Biochemist: What surface of the target does this binder cover?

Structural biologist: The target is a phosphoesterase from Bacillota, and the binder, a nanobody, covers a patch of strands bordered by helices and loops. The structures and binding effects here are all computed, not measured.

Biochemist: Numbering runs sequentially along each chain, with no antibody scheme.

The target is MKIGVISDTHIPRASKAVPKEVFKIFSGAELIIHAGDIVEEAAIKELESIAPVIAVHGNRDSEELKSSLPENRILTLKGFRIGVLHGHGEKGTTLSRMPEFFKDEALDCIIFGHSHIPYNQMINNTLYFNPGSPTAKKRQKYPSVGIIVLDNEIHASIEYLQTK

The starting nanobody is QVQLQESGGGLVQPGGSLRLSCAASGRTSSRYFLSWFRQAPGKEREFVATAFLGNDVKFYADSVQGRFTVSRDNAKNTVYLQMNSLKPEDTAVYYCAIGKPTLGRMRYDYWGQGTQVTVSS

The predicted pose of the binder on its target:
């Protein structure tokens, strides 16, 4: 099962549209997970041309999006338990907040965003995965998205875009 | 327009099994998903499981993971809920609902009438 993982699109603020390379990278995905900071729903409509999109809200999303999208999700996919949370908060770093938020859950993977810093590391038998942002230019050297492949194991990669 | 018909409910002993069916009539597409919900007396309706109609994506509530399996037969426009190792707390009216992902949300456009499942000694 191929899953497209995207976060912090910030459309239209950071870009007018989802970068074209994302559609090529997500080709053949069966599901797309958006880890928040969507800003406007147009970005989701574009991604829905590829595969069904499931999202959580982020701190920069409108109150309408925050009220209609959950703060987190826990999904059971191919027998793997996957947590999704944008990861914004008042104390600590984005990464440091993930274990505390999900401390009572037995998760195989945590997908998060917010920091715009790609991250792909196994910690205590849980994969921590941040796809970065496909549109952010100031805090991230190269725009990125993620791919997760589920078979007998979780395979995850950061896919860097060539902007322009 | 889509109409949904549930079947396969009944009375079963603890530890028993049932298979529910949700037959869809009308126009569906590969972008749709079908979900099972249940509602026990005096409780809110709760999510049980989801199957996508165009791929093998499936979700389960934690309370049924490992005991319930959702499957589909696209030729019959039918989704099944295989319920194993049934417990008294699984007693509820089971509903199927269909929709498509809408702007990152799981929205349900059509609902079935429900089928009663009773798990009792």

How do they meet?

Structural biologist: The binder's CDR2 lies against target M1, E30, L31, P52, I54, L75 and L77. Its CDR3 reaches the helical residues E41, K45, E48 and S68. This design is our first reference, and each step is compared with the best so far.

Biochemist: True or false: P101->W in CDR3 would boost the binder's affinity.

Structural biologist: False; predicted affinity drops sharply. Proline rests against target P52, while the tryptophan variant cannot be placed reliably. This version of the binder may not accommodate the bulk or the loss of proline's rigidity.

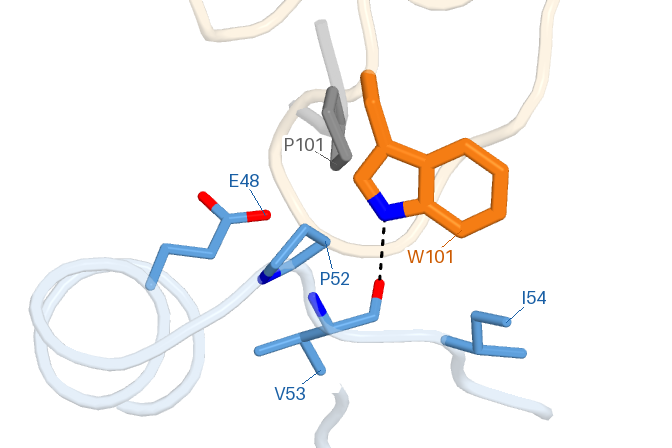
P101->W near target E48, P52, V53 and I54, with the old side chain gray, the new one orange and target residues blue. Only one of the repeated predictions is pictured each time, with dashes for its possible hydrogen bonds; the text follows the consensus of the predictions, so the two can differ.

Biochemist: What's the likely effect of G104->M, also in CDR3?

Structural biologist: Likely a large loss in binding. Glycine makes a backbone hydrogen bond with target A55, and with methionine the binding position becomes uncertain. Such a close approach may leave little room for a side chain.

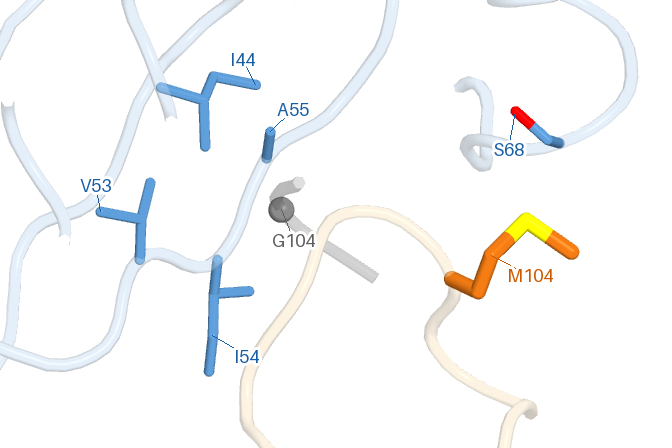
G104->M laid onto the earlier design's pose, near target I44, I54, A55 and S68.

Biochemist: Identify the impact of N55->P in CDR2.

Structural biologist: Predicted binding strength increases greatly, making this the reference. Asparagine hydrogen-bonds to the backbone of target E30, whereas proline only grazes M1 and E30. But the interface shifts: binder R31 gains target A51 and P52, binder F52 moves from P52 to I54, and binder V57 and F59 lose E30 and L31, respectively. Proline may stiffen the loop in a shape that seats the binder better.

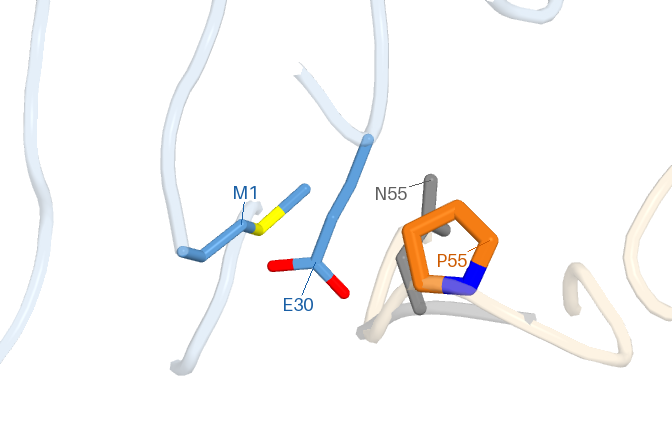
N55->P near target M1 and E30, with the old binder laid onto the new pose.

Biochemist: True or false: T102->S/M106->G in CDR3 would raise affinity.

Structural biologist: False; predicted affinity falls steeply, and no dependable pose emerges. Binder T102 only brushes target E48, and M106 only brushes R73, so the contacts explain little. Glycine could loosen the loop, but this step cannot separate the mutations.

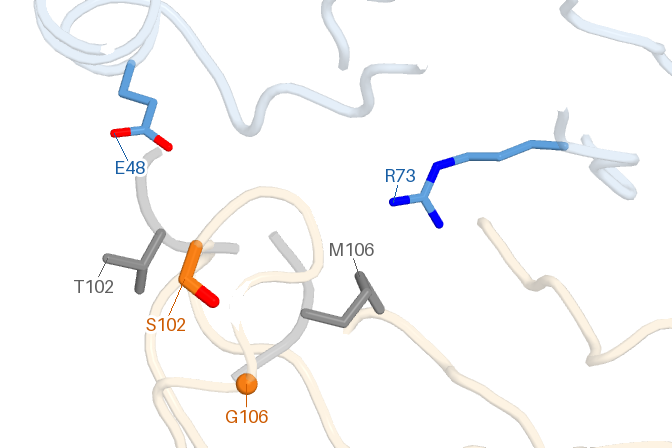
T102->S/M106->G near target E48 and R73.

Biochemist: What's the likely effect of V57->A/K58->S in CDR2?

Structural biologist: Likely a gain, and both carry forward. Valine lies against target L31 and L77, where alanine makes only light contact. Serine keeps lysine's backbone hydrogen bond with target T76, and binder F59 gains R73. Smaller side chains may let this stretch settle against the target strand, though neither earns the credit alone.

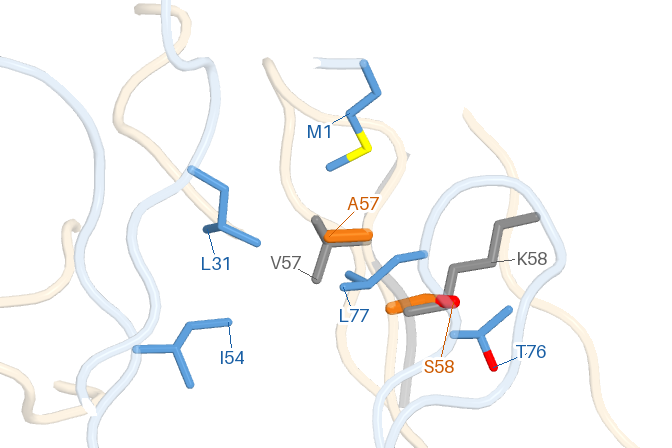
V57->A/K58->S near target M1, L31, I54, T76 and L77.

Biochemist: And the impact of L103->F in CDR3?

Structural biologist: Predicted binding strength increases, so the reference takes it. Both residues lie against target E41 and K45 and hydrogen-bond through their backbone to E48. With the partners unchanged, I infer that the broader ring covers the nonpolar stems of those charged side chains better.

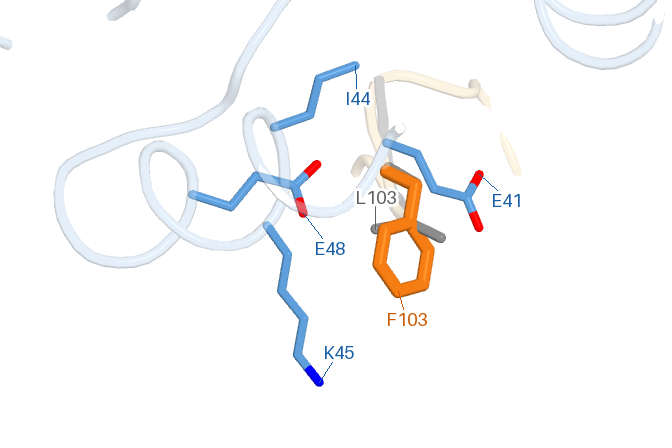
L103->F near target E41, I44, K45 and E48.

Biochemist: True or false: S58->I in CDR2 would improve affinity.

Structural biologist: False; predicted affinity goes far down. The backbone hydrogen bond with target T76 survives, so the contacts don't account for it. Isoleucine branches right beside the backbone, unlike serine or the original lysine, and that may be awkward here.

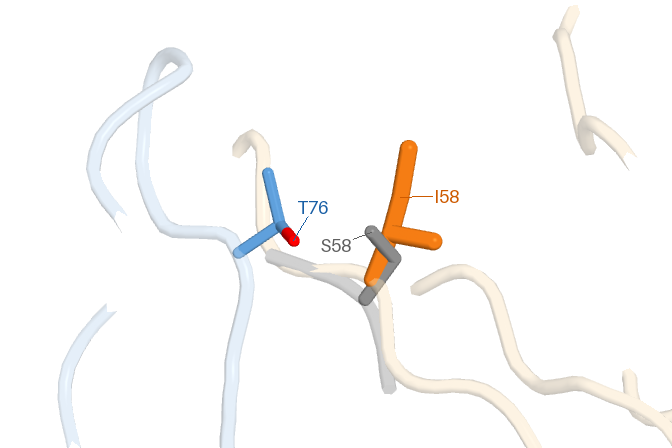
S58->I beside target T76.

Biochemist: What would you expect from S30->L/F59->Y, in CDR1 and CDR2?

Structural biologist: Likely a large loss. Binder S30 skims target P52, but leucine finds no lasting partner. Phenylalanine touches target R73 and L75, while tyrosine keeps only L75, and binder R31 loses target A51. Both loops give up contact, so either mutation could be responsible.

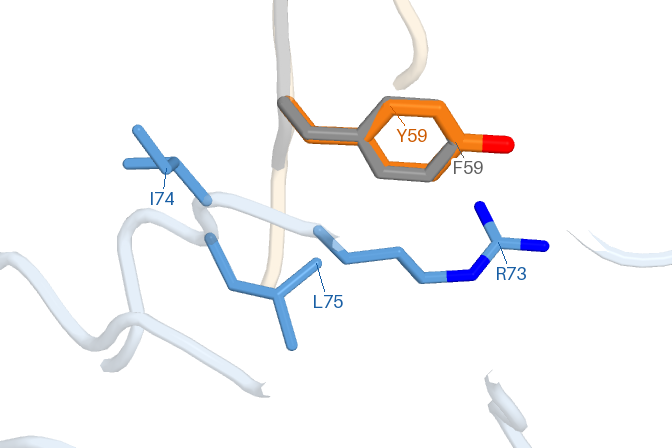
F59->Y near target R73, I74 and L75.

Biochemist: Identify the impact of L34->M in CDR1.

Structural biologist: Predicted binding strength is essentially unaffected, and the reference keeps leucine. Neither residue has a steady hold on the target. Binder R105 picks up a salt bridge with target E64, but with no apparent benefit.

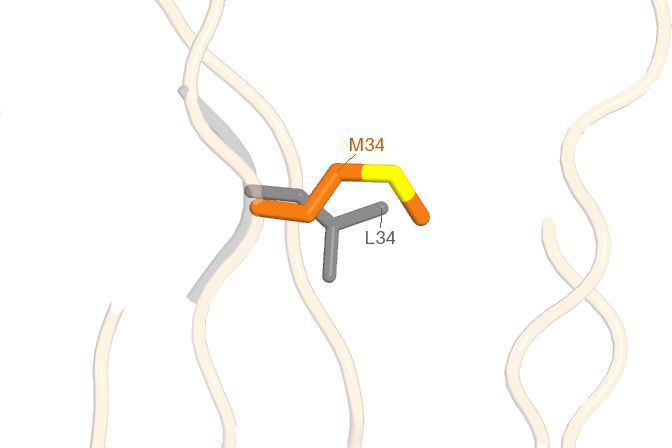
L34->M, with no target residue close enough to be drawn.

Biochemist: True or false: R31->N/G104->M, in CDR1 and CDR3, would boost affinity.

Structural biologist: False; predicted affinity drops heavily. Binder R31 hydrogen-bonds to the backbone of target E48, S49 and I50 and lies against A51 and P52. The shorter asparagine keeps none of that. Methionine touches target L69 but gives up glycine's backbone hydrogen bond, now with E48, and binder P55 loses target L31. Both mutations may hurt, and G104->M also fares badly alone in the starting design.

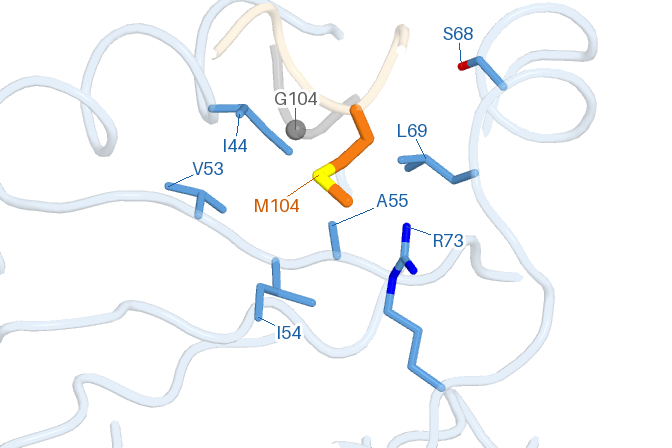
G104->M near target I44, I54, S68, L69 and R73.

Biochemist: What's the likely effect of P101->W on the current reference?

Structural biologist: Likely no real change, so proline stays. Tryptophan keeps the contact with target P52, adds I54 and hydrogen-bonds to the backbone of V53. However, binder F103 trades target K45 for I44, binder F59 loses R73, and binder R31 loses its bond to I50. These changes seem to cancel. Compared with the first step, this shows how much a mutation's effect depends on the rest of the binder.

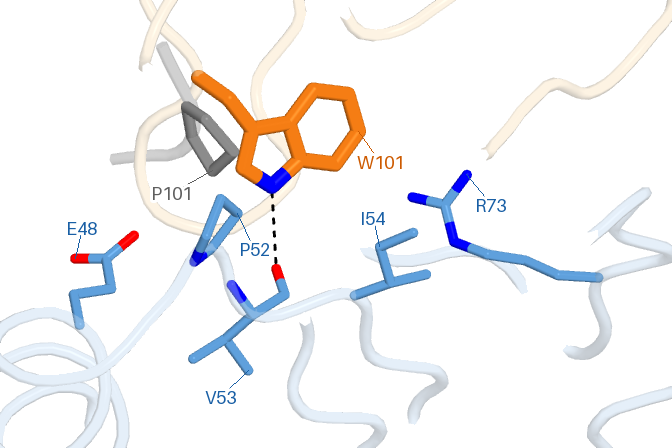
P101->W near target E48, P52, V53, I54 and R73.

Biochemist: How does S58->T in CDR2 affect binding strength?

Structural biologist: It decreases in the prediction, though less than with isoleucine. The backbone bond to target T76 remains, but binder P55 loses target L31. Threonine keeps a hydroxyl and adds a branch, which supports the inference that branching near the backbone is unwelcome here.

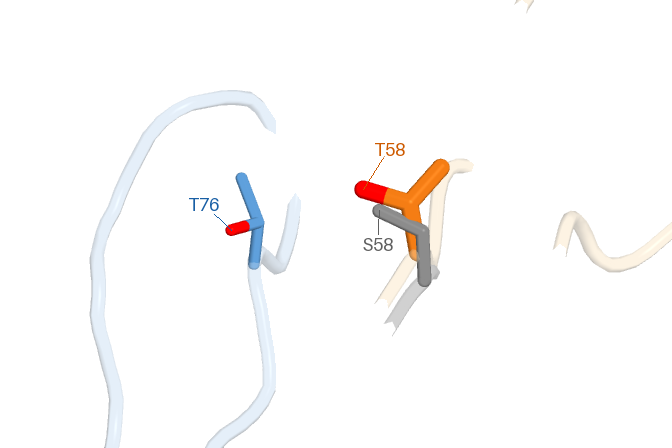
S58->T beside target T76.

Biochemist: True or false: F33->I/R107->K, in CDR1 and CDR3, would raise affinity.

Structural biologist: True, predicted affinity goes up, and both join the reference. Neither position touches the target steadily before or after, so the contacts offer no explanation. An indirect effect on loop shape is possible, from either mutation or both.

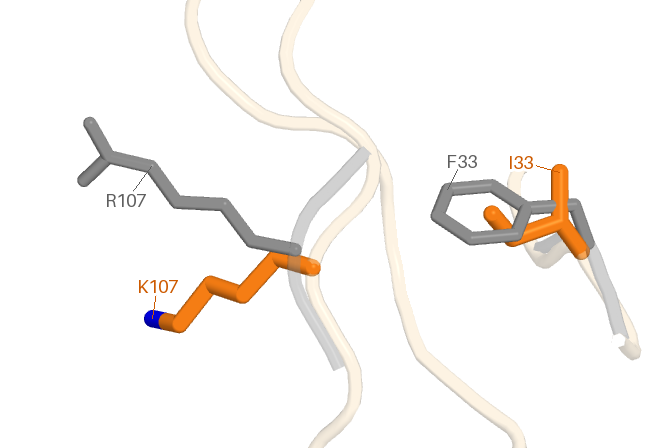
F33->I/R107->K, with no target residue close enough to be drawn.

Biochemist: What's the likely effect of D56->V in CDR2?

Structural biologist: Likely a large loss. Both residues lie against target K78 and share a backbone hydrogen bond with it. Binder F52 even gains target L31, and binder P55 gains M1. Aspartate's negative charge may suit the nearby lysine, or the loop may tolerate valine poorly; the added contacts evidently don't compensate.

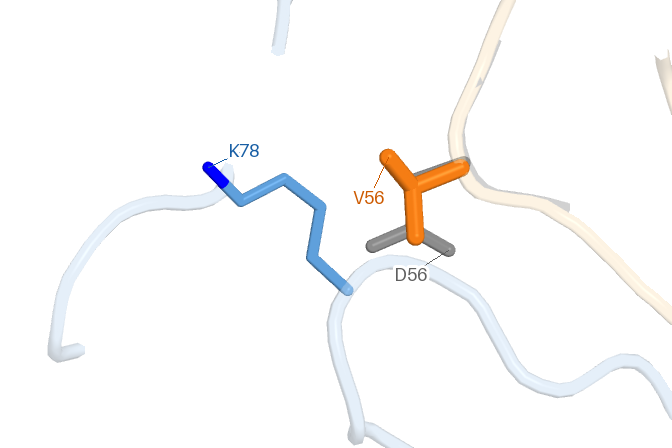
D56->V beside target K78.

Biochemist: Identify the impact of T102->S alone in CDR3.

Structural biologist: Predicted binding strength is about the same, and threonine stays. It grazes target K45 and E48, while serine grazes only E48, so its methyl group seems dispensable. That points toward M106->G in the earlier paired loss, although the reference has changed since.

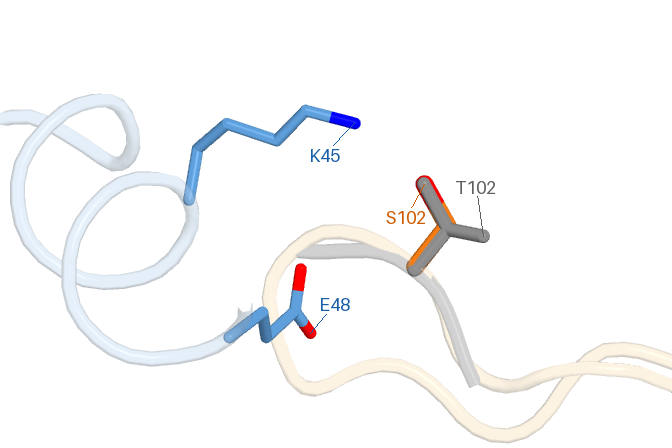
T102->S near target K45 and E48.

Biochemist: True or false: A57->F/R105->G, in CDR2 and CDR3, would boost affinity.

Structural biologist: False; predicted affinity falls sharply, and the binder's placement becomes unreliable. Alanine sits lightly against target M1, L31, T76 and L77, where a ring might crowd. Glycine removes arginine's salt bridge with target E41 and its hydrogen bond to S68. Either could be enough.

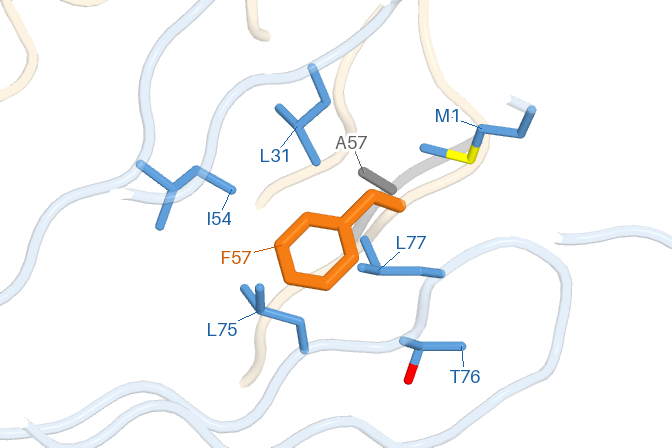
A57->F laid onto the earlier design's pose, near target M1, L31, T76 and L77.

Biochemist: What's likely with P55->N/D56->G in CDR2?

Structural biologist: Likely a loss in binding. Asparagine recovers its hydrogen bond to the backbone of target E30, in place of proline's contacts with E30 and L31. Glycine loses aspartate's hold on target K78 and merely skims T76 and L77. The loop probably becomes more flexible too, though I cannot divide the cost between them.

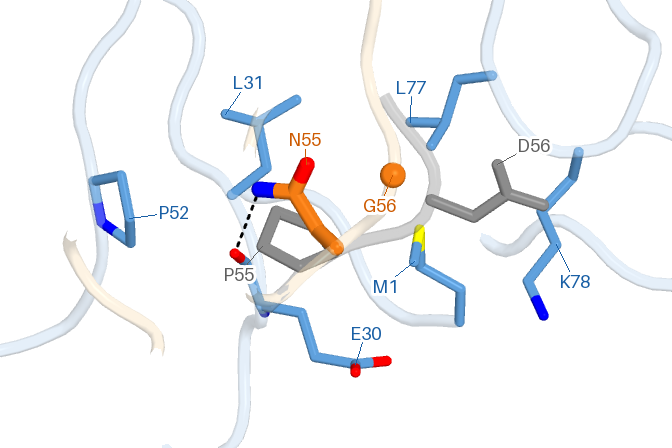
P55->N/D56->G near target E30, L31, T76's neighbor L77, and K78.

Biochemist: Identify the impact of F59->N/R105->N, in CDR2 and CDR3.

Structural biologist: Predicted binding strength decreases greatly, with no trustworthy pose. Binder F59 covers target R73 and L75, while binder R105 bonds to E41 and S68. Asparagine offers neither the ring's nonpolar surface nor arginine's reach and charge, so both loops may lose their grip.

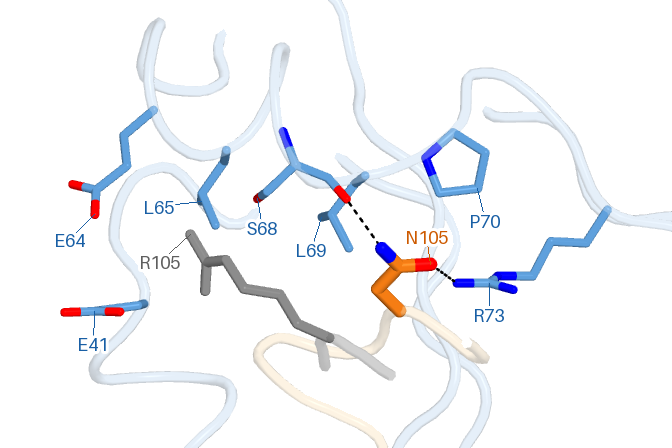
R105->N near target E41, E64, L65 and S68.

Biochemist: Which design is best overall?

Structural biologist: The one carrying F33->I/N55->P/V57->A/K58->S/L103->F/R107->K. It is predicted to bind far better than the start, with a confidently modelled interface.

Its sequence is QVQLQESGGGLVQPGGSLRLSCAASGRTSSRYILSWFRQAPGKEREFVATAFLGPDASFYADSVQGRFTVSRDNAKNTVYLQMNSLKPEDTAVYYCAIGKPTFGRMKYDYWGQGTQVTVSS

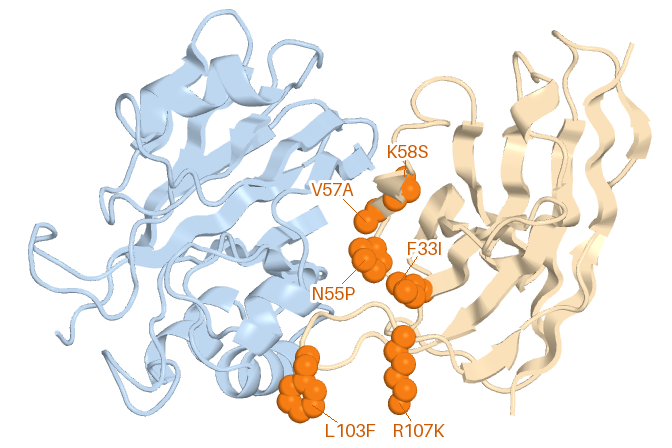
The final complex, with the target pale blue, the binder pale orange and side chains that differ from the start as orange spheres.

Biochemist: So what does this target want from a binder?

Structural biologist: In CDR2, the predictions favor a rigid proline at 55 against target E30 and L31, aspartate at 56 beside K78, and small residues at 57 and 58, with the backbone of 58 bonded to T76. Binder F52 covers target P52 and I54, and binder F59 covers R73 and L75.

In CDR3, they favor an aromatic ring at 103 over target E41 and K45, glycine at 104 by E48, and arginine at 105 reaching E41 and S68. In CDR1, binder R31 ties down the target backbone from E48 to I50. The evidence for binder R31, F59 and R105 comes from contacts and paired mutations, and F52 is never varied.

They argue against threonine or isoleucine at binder position 58, valine at 56 and methionine at 104. Extra contacts alone are a poor guide, since several variants add them with no predicted gain.